# Fitting a helical minibinder to a greasy, positively charged site

This site poses a double chemical problem: its leucines and aromatic rings need nonpolar cover, while the arginines and lysines among them need water or polar partners. The target is the NACHT-NTPase and P-loop NTPases N-terminal domain-containing protein from the Fusarium sambucinum species complex.

Target sequence: MDIVILHNRIRDITATLKAAIEICKSATDAQSIPVPLQTLSSQIPWALAAFDKAREGIPTIDATSPDALALESIIKGCVKKSRSLRAYLRGVIPHAELSRLDRCRRFLGLGATVDMVVELKDGLFSDLKTLADNRAIEAEARENIKALVGFATGEPGFDLWGVPDSD

Starting binder: NKSKEESSEELEEMLEELEKAKDDFERELEELFDAMDADDDDDDDDIEDEILQIFDNFYSGLDEVLEEFQ

Predicted structure:
């Protein structure tokens, strides 16, 4: 495992997620965005923060343990998922003024495309959960990743919707 | 100058072409999405360009249909 390459891959992921956030913000009509993508846009900042915590918790040396190899493999997959997510969002999020084309797109329904975007996002959070159990990452960082993922995905104790008796 | 029947037939032709464009787009995206899972792990900054090309093809196709039946 090359630590410099690993750090650069995580920086690529976080830069890509930042760009994804900006794409969602650039929408000319935010309420025209499908509800699953509106939800996804609120979740991306939590994933970005979790990847930042993962990068902070990577030790300087330990190239050969099974956990270090798994970490490298997971991060490599996260680069692909995050870049695919950014590309899908660029294609789906309307920020052009051609409303006729936007109405045509809405008439046809791009539900399968929206489902693919959501699947990529869910895959990133699943990967983050796996990272939160990877001992190549320092324990404090692992706990921080777990908390951030919990807030974003609505796990018990972290789900605003799932705590109805919390005044 | 068009009759009601001609206008209705023209609308149906447009909708059929729009649906064909959508079907081609969805097929291309599904094939690419499945290939990501099967993966050769080729270095894939290139996957992003392929996705964007599929979207560009789709939107160009929609625009051509809308211009044709305007």

All structures and outcomes here are computed predictions, not measurements. In each round, a script makes replacements in the parent, the best design so far. The binder has 70 residues, and every residue named with a higher number belongs to the target; the rest are the binder's.

## The target surface from G91 to L108

Round 1 tries K22A in helix 1, where the lysine lies against L108 and hydrogen-bonds to its backbone. With this replacement, predicted binding goes down sharply. Alanine keeps no stable contact, probably because it lacks both the reach and the donor group.

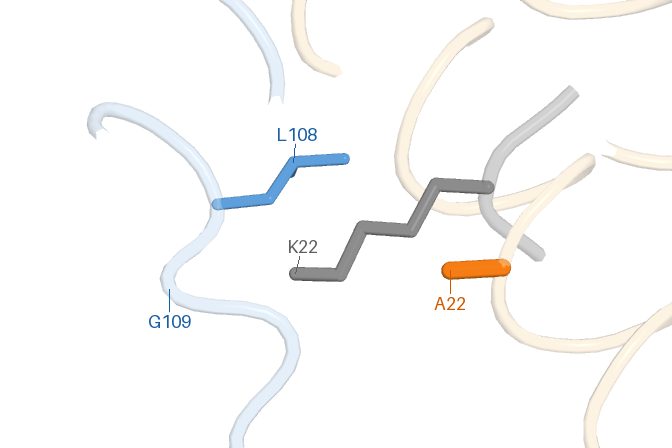
K22A near target L108 and G109, with the old side chain gray, the new one orange and target residues blue. In every panel, a dashed line is a polar contact in that particular model; the description keeps to bonds found in a majority of the models.

Round 2 makes L66I in helix 2, where the leucine rests on R100. If the binder takes this on, its engagement will likely be badly impaired. The variant cannot be placed reliably on the target, so contacts offer no explanation.

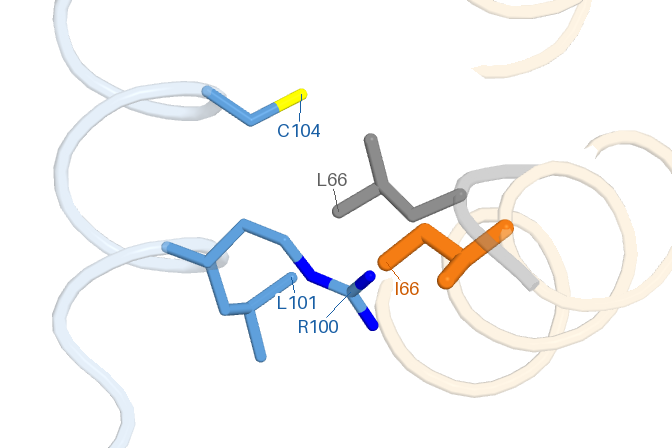
L66I, laid onto the parent's pose, near target R100, L101 and C104.

Round 3 tests L62Y, replacing a helix 2 leucine that touches C104 and L108. Predicted affinity decreases steeply. No dependable binding arrangement emerges; tyrosine may be too bulky for this space.

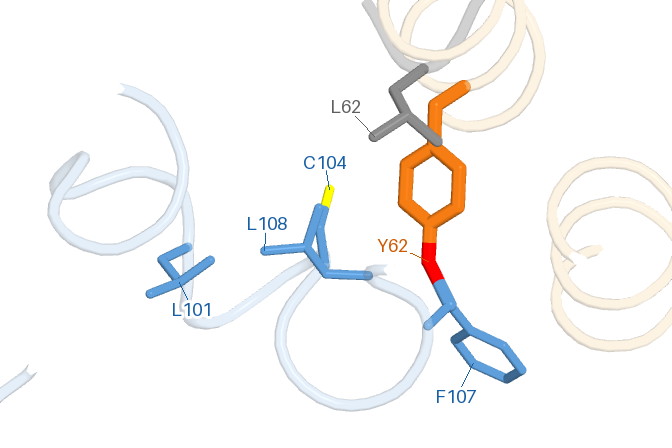
L62Y among target L101, C104, F107 and L108.

Round 4 combines K22A and L66I, at the contacts with L108 and R100. The variant is predicted to bind far more loosely than the parent. Its placement is uncertain, and neither replacement appears to compensate for the other.

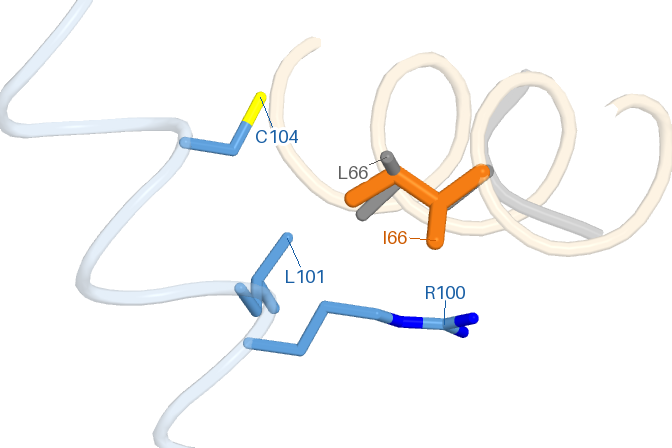
L66I, superimposed on the parent's pose, beside target R100, L101 and C104.

Round 5 brings Y59F to helix 2. The tyrosine lies against L101 and R105 and hydrogen-bonds to the G91 backbone. The outcome is a large loss of predicted binding, with no trustworthy docking. Phenylalanine lacks only the hydroxyl, suggesting that this hydrogen bond helps position the binder.

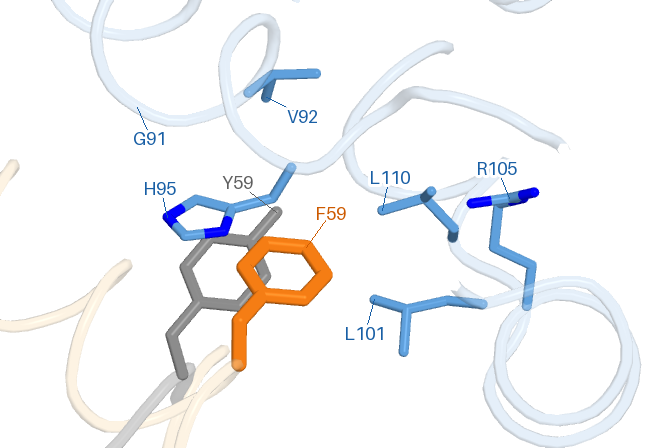
Y59F with target G91, L101 and R105.

## Around target K80 and E119

Round 6 pairs E30A in helix 1 with D44A in helix 2. E30 touches M116, while D44 grazes K80. The model predicts that the pair enhances recognition, and it becomes the parent. A30 hardly reaches M116, but A44 nestles against V79, K80 and R83, and the D39 backbone gains a hydrogen bond to K80. Alanine favors helices and avoids the cost of burying a charge, which may help, although neither replacement can be credited alone.

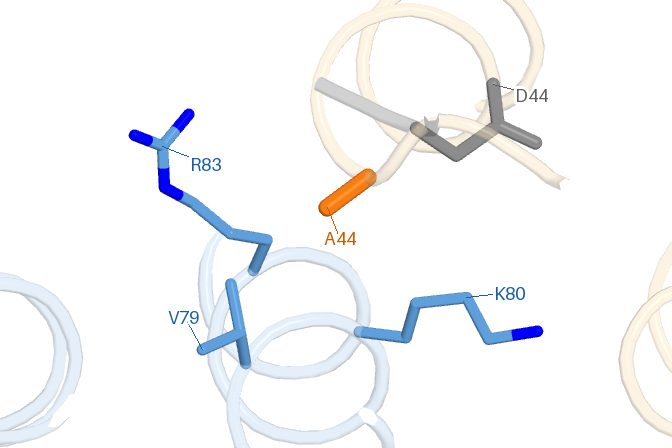
D44A beside target V79, K80 and R83.

Round 7 applies E48P and I51A in helix 2. E48 forms salt bridges with R83 and R86, and I51 sits against S84, A87 and Y88. Computed binding goes far down, and the complex has no reliable geometry. Proline may disrupt the helix while removing charge pairs, and alanine may leave a cavity; their shares are unknown.

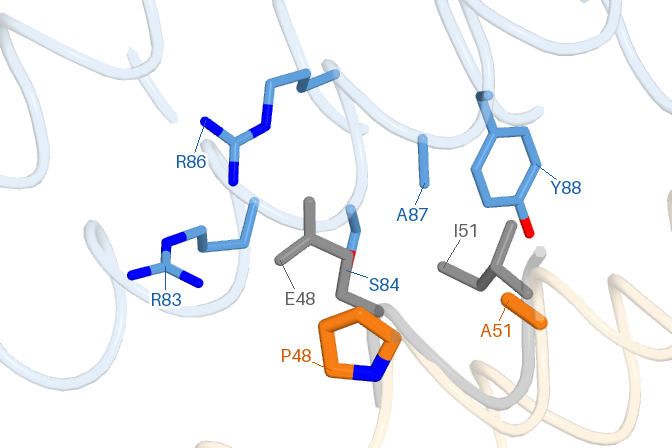
E48P and I51A, laid onto the parent's pose, near target R83, S84, R86, A87 and Y88.

Round 8 tries D42E and L62M. D42, in the connecting loop, brushes K80, while L62 covers C104 and L108. Modelled engagement is severely impaired. E42 makes no lasting contact, M62 keeps only C104, and helix 1 loses packing on L110 and E119. The pair may shift how the binder sits.

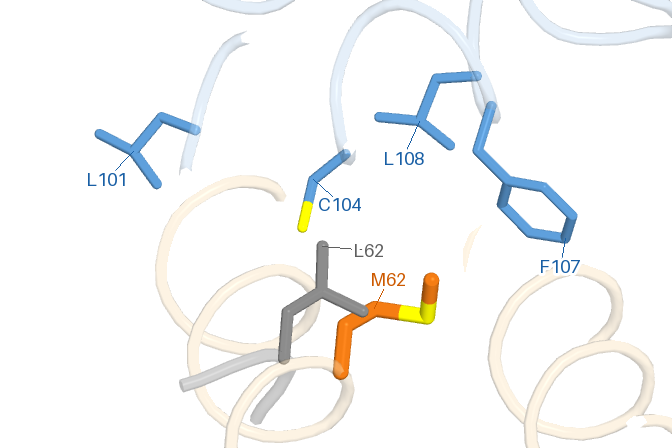
L62M near target L101, C104, F107 and L108.

Round 9 makes D37K, at a helix 1 aspartate with no stable target contact. Predicted affinity increases, and this variant becomes the parent. K37 forms a salt bridge with E119, and M36 gains packing on K80. The longer, positive side chain probably suits this acidic spot on a largely basic site.

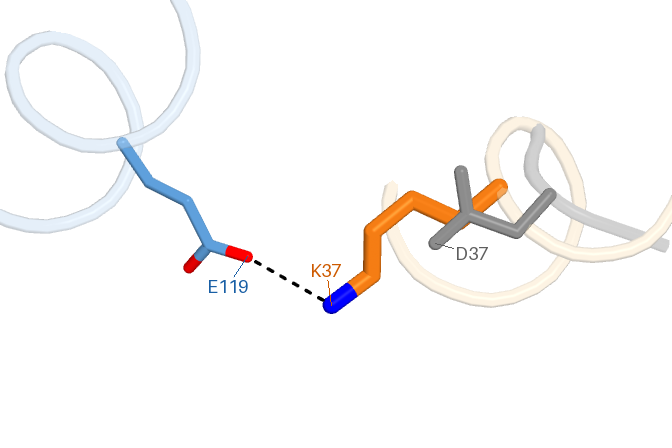
D37K and target E119.

## Both ends of the interface

Round 10 combines L18A, at a helix 1 contact with C104, and A44M, at the contact with V79, K80 and R83. The variant is predicted to be much looser than the parent. A18 loses its contact, M44 gives up V79, and F58 leaves L110, despite some packing gained elsewhere. A gap at 18, crowding at 44, or both could be responsible.

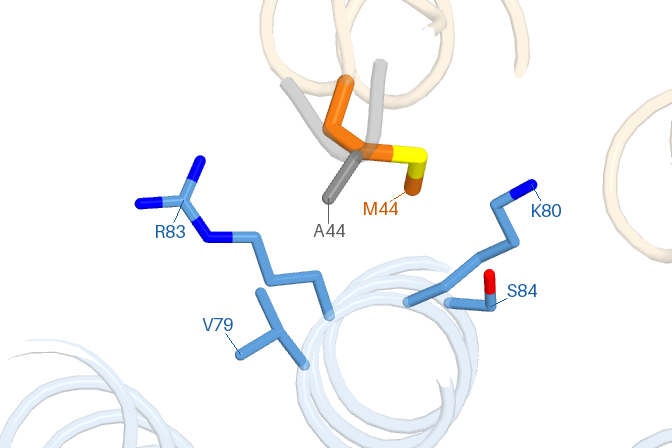
A44M beside target V79, K80, R83 and S84.

Round 11 repeats D42E and L62M on the parent carrying K37, where D42 still skims K80 and L62 meets C104 and L108. The outcome is a heavy loss of predicted binding. E42 still skims K80, and M62 keeps only L108. The L18 and C104 contact, the K22 hydrogen bond and F58's packing on L110 disappear, suggesting a disturbance that spreads across both helices.

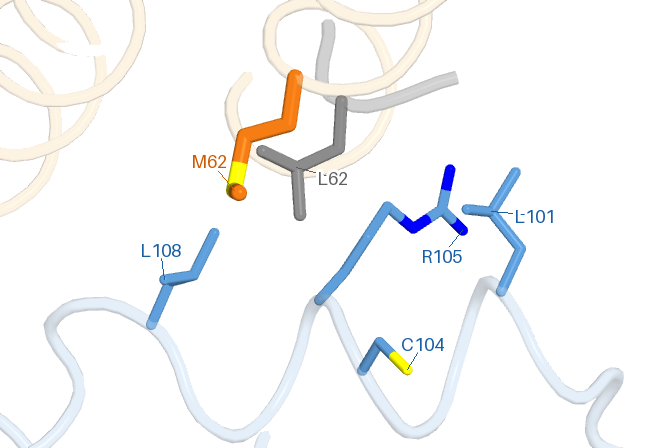
L62M among target L101, C104, R105 and L108.

Round 12 tests Y59Q. In this parent, the tyrosine contacts L101 and R105 and hydrogen-bonds to R105 and the G91 backbone. According to the model, recognition is greatly impaired. Q59 holds no stable contact, and the L18 packing and K22 hydrogen bond vanish. Together with Y59F, this suggests that the position needs both ring and hydroxyl.

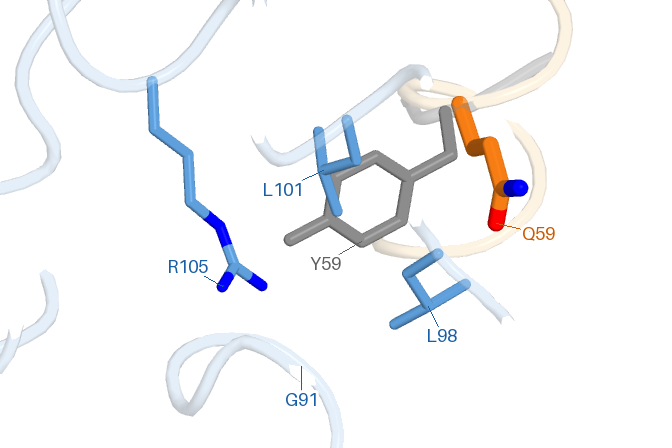
Y59Q near target G91, L98, L101 and R105.

Round 13 applies D42E alone, at the loop's glancing contact with K80. Predicted binding stays about flat, and the parent is kept. E42 touches K80 just as lightly and keeps the same charge. This points to L62M as the likely cause of the loss in round 11.

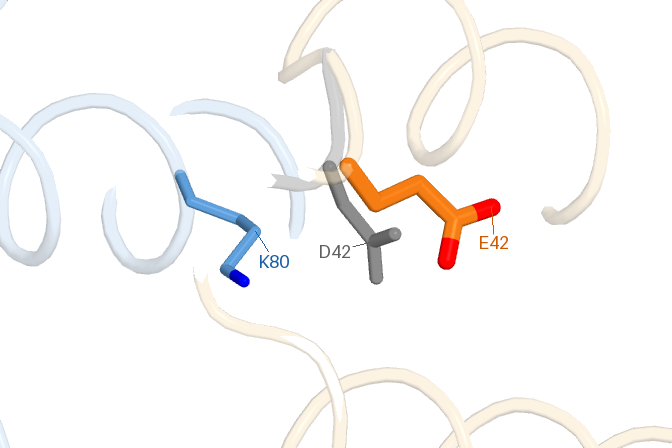
D42E beside target K80.

Round 14 pairs D42E, near K80, with L15M in helix 1, where the leucine leans on F107. Modelled engagement is preserved, and the parent stays. M15 still meets F107 and E42 grazes K80, so position 15 seems to accept either nonpolar chain.

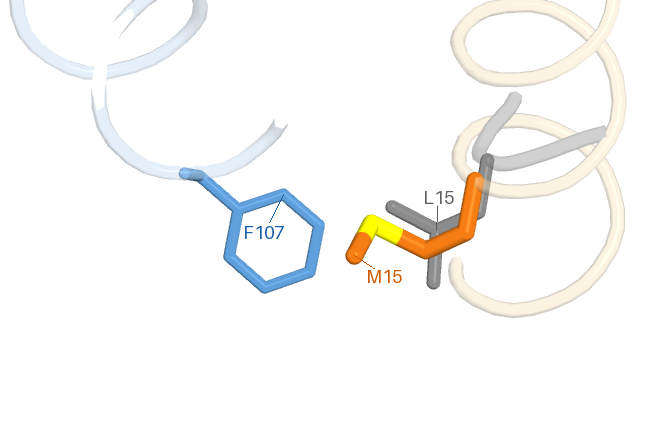
L15M and target F107.

Round 15 combines D45E and L62M in helix 2, where D45 forms a salt bridge with R83 and L62 spans C104 and L108. Expected affinity decreases greatly. E45 scarcely touches R83, M62 retains only C104, and L18 loses C104. Every variant with M62 has fared poorly, suggesting that leucine's branched shape matters, though the lost salt bridge may contribute.

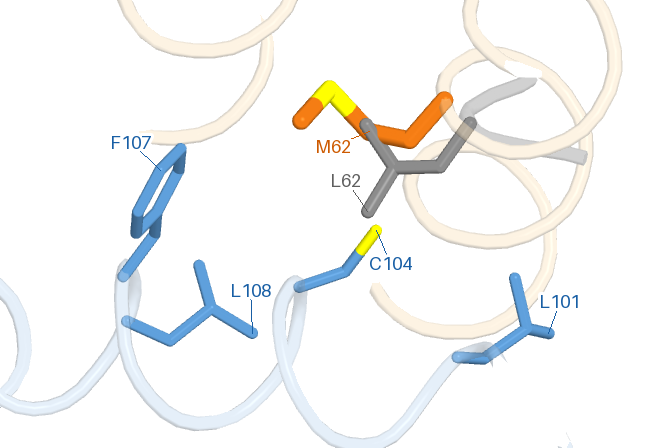
L62M with target L101, C104, F107 and L108.

## The rim near target F107, R100 and R90

Round 16 makes E19Q in helix 1, where the glutamate lightly touches F107 and L108. Predicted binding is on par with the parent, which is retained. Q19 just brushes L108, so this peripheral charge probably contributes little.

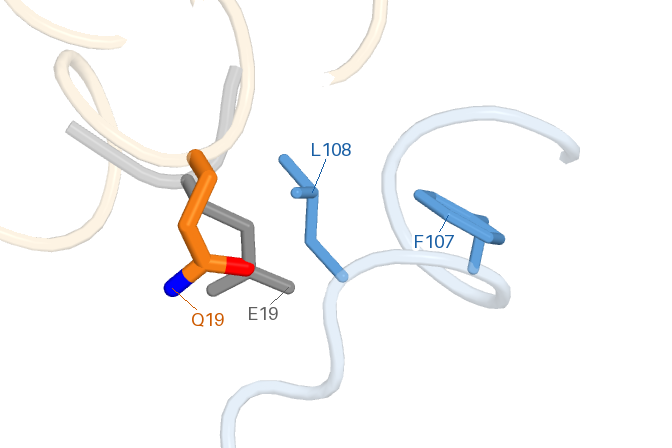
E19Q near target F107 and L108.

Round 17 tries K2V, in the N-terminal loop without stable target contact, and L66I, at the R100 contact. The outcome is no real change in predicted binding, and neither is carried forward. V2 remains unengaged, while I66 moves onto C104. The contrast with round 2 may mean that the improved parent tolerates isoleucine, although K2V is also present.

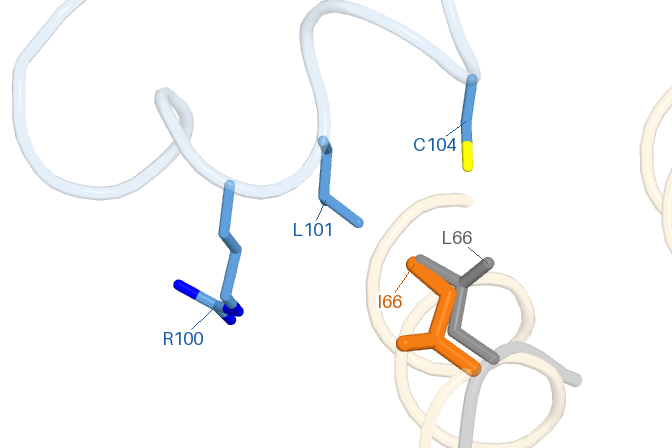
L66I beside target R100, L101 and C104.

Round 18 combines L52E and L66I in helix 2, whose leucines touch A87 and R90, and R100, respectively. The model suggests that recognition stays intact, and the parent is unchanged. E52 forms a salt bridge with R90, I66 again meets C104, and K22 loses its hydrogen bond. Charge pairing may offset the packing given up at 52.

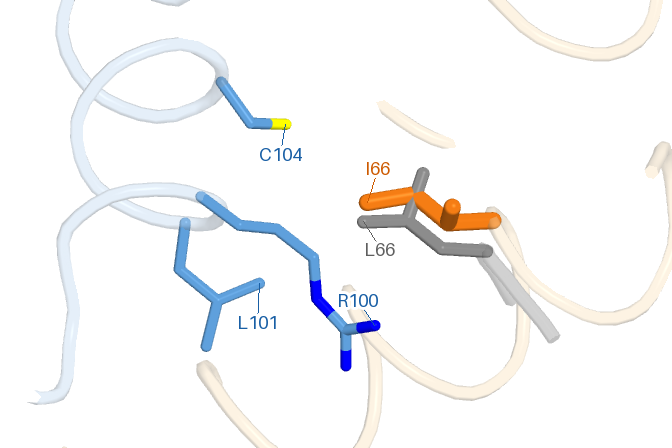
L66I with target R100, L101 and C104.

## The whole interface

The best design comes from round 9 and carries E30A, D37K and D44A. It is predicted to bind far better than the start, with a confidently modelled interface.

Final binder: NKSKEESSEELEEMLEELEKAKDDFERELAELFDAMKADDDDDADDIEDEILQIFDNFYSGLDEVLEEFQ

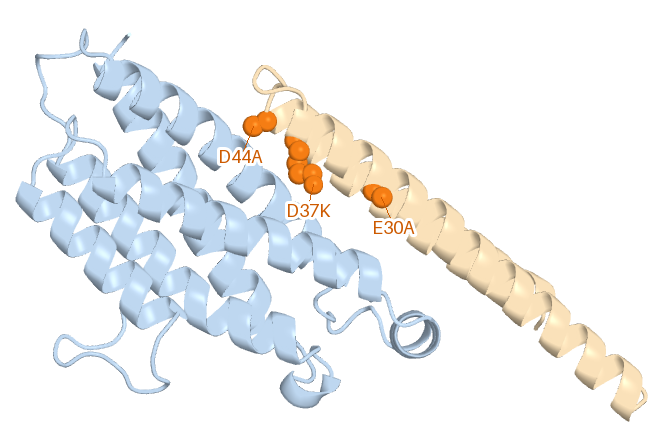
The final complex, with the target pale blue, the binder pale orange and the side chains from E30A, D37K and D44A as orange spheres.

The predictions favor a continuous nonpolar face across both helices. L29, F33, I51 and F55 cover the target around Y88 and M116, while L18, F25, F58 and L62 cover C104, L108 and L110. Many of these were never varied alone; the clearest preferences are tyrosine at 59, leucine at 62 and lysine at 22, with Y59 and K22 reaching the target backbone.

Around that face, the predictions favor charges matched locally: D45 and E48 toward R83 and R86, D63 toward R100, and K37 toward E119. Alanines at 30 and 44 are favored as a pair. Positions 2, 15, 19, 42 and 52 tolerate the replacements tried, while isoleucine at 66 depends on context. The predictions argue against shortening K22, removing the ring or hydroxyl of Y59, and reshaping L62. On the weaker evidence of paired replacements, they also disfavor proline within helix 2, bulk at 44, and trimming L18 or I51 to alanine.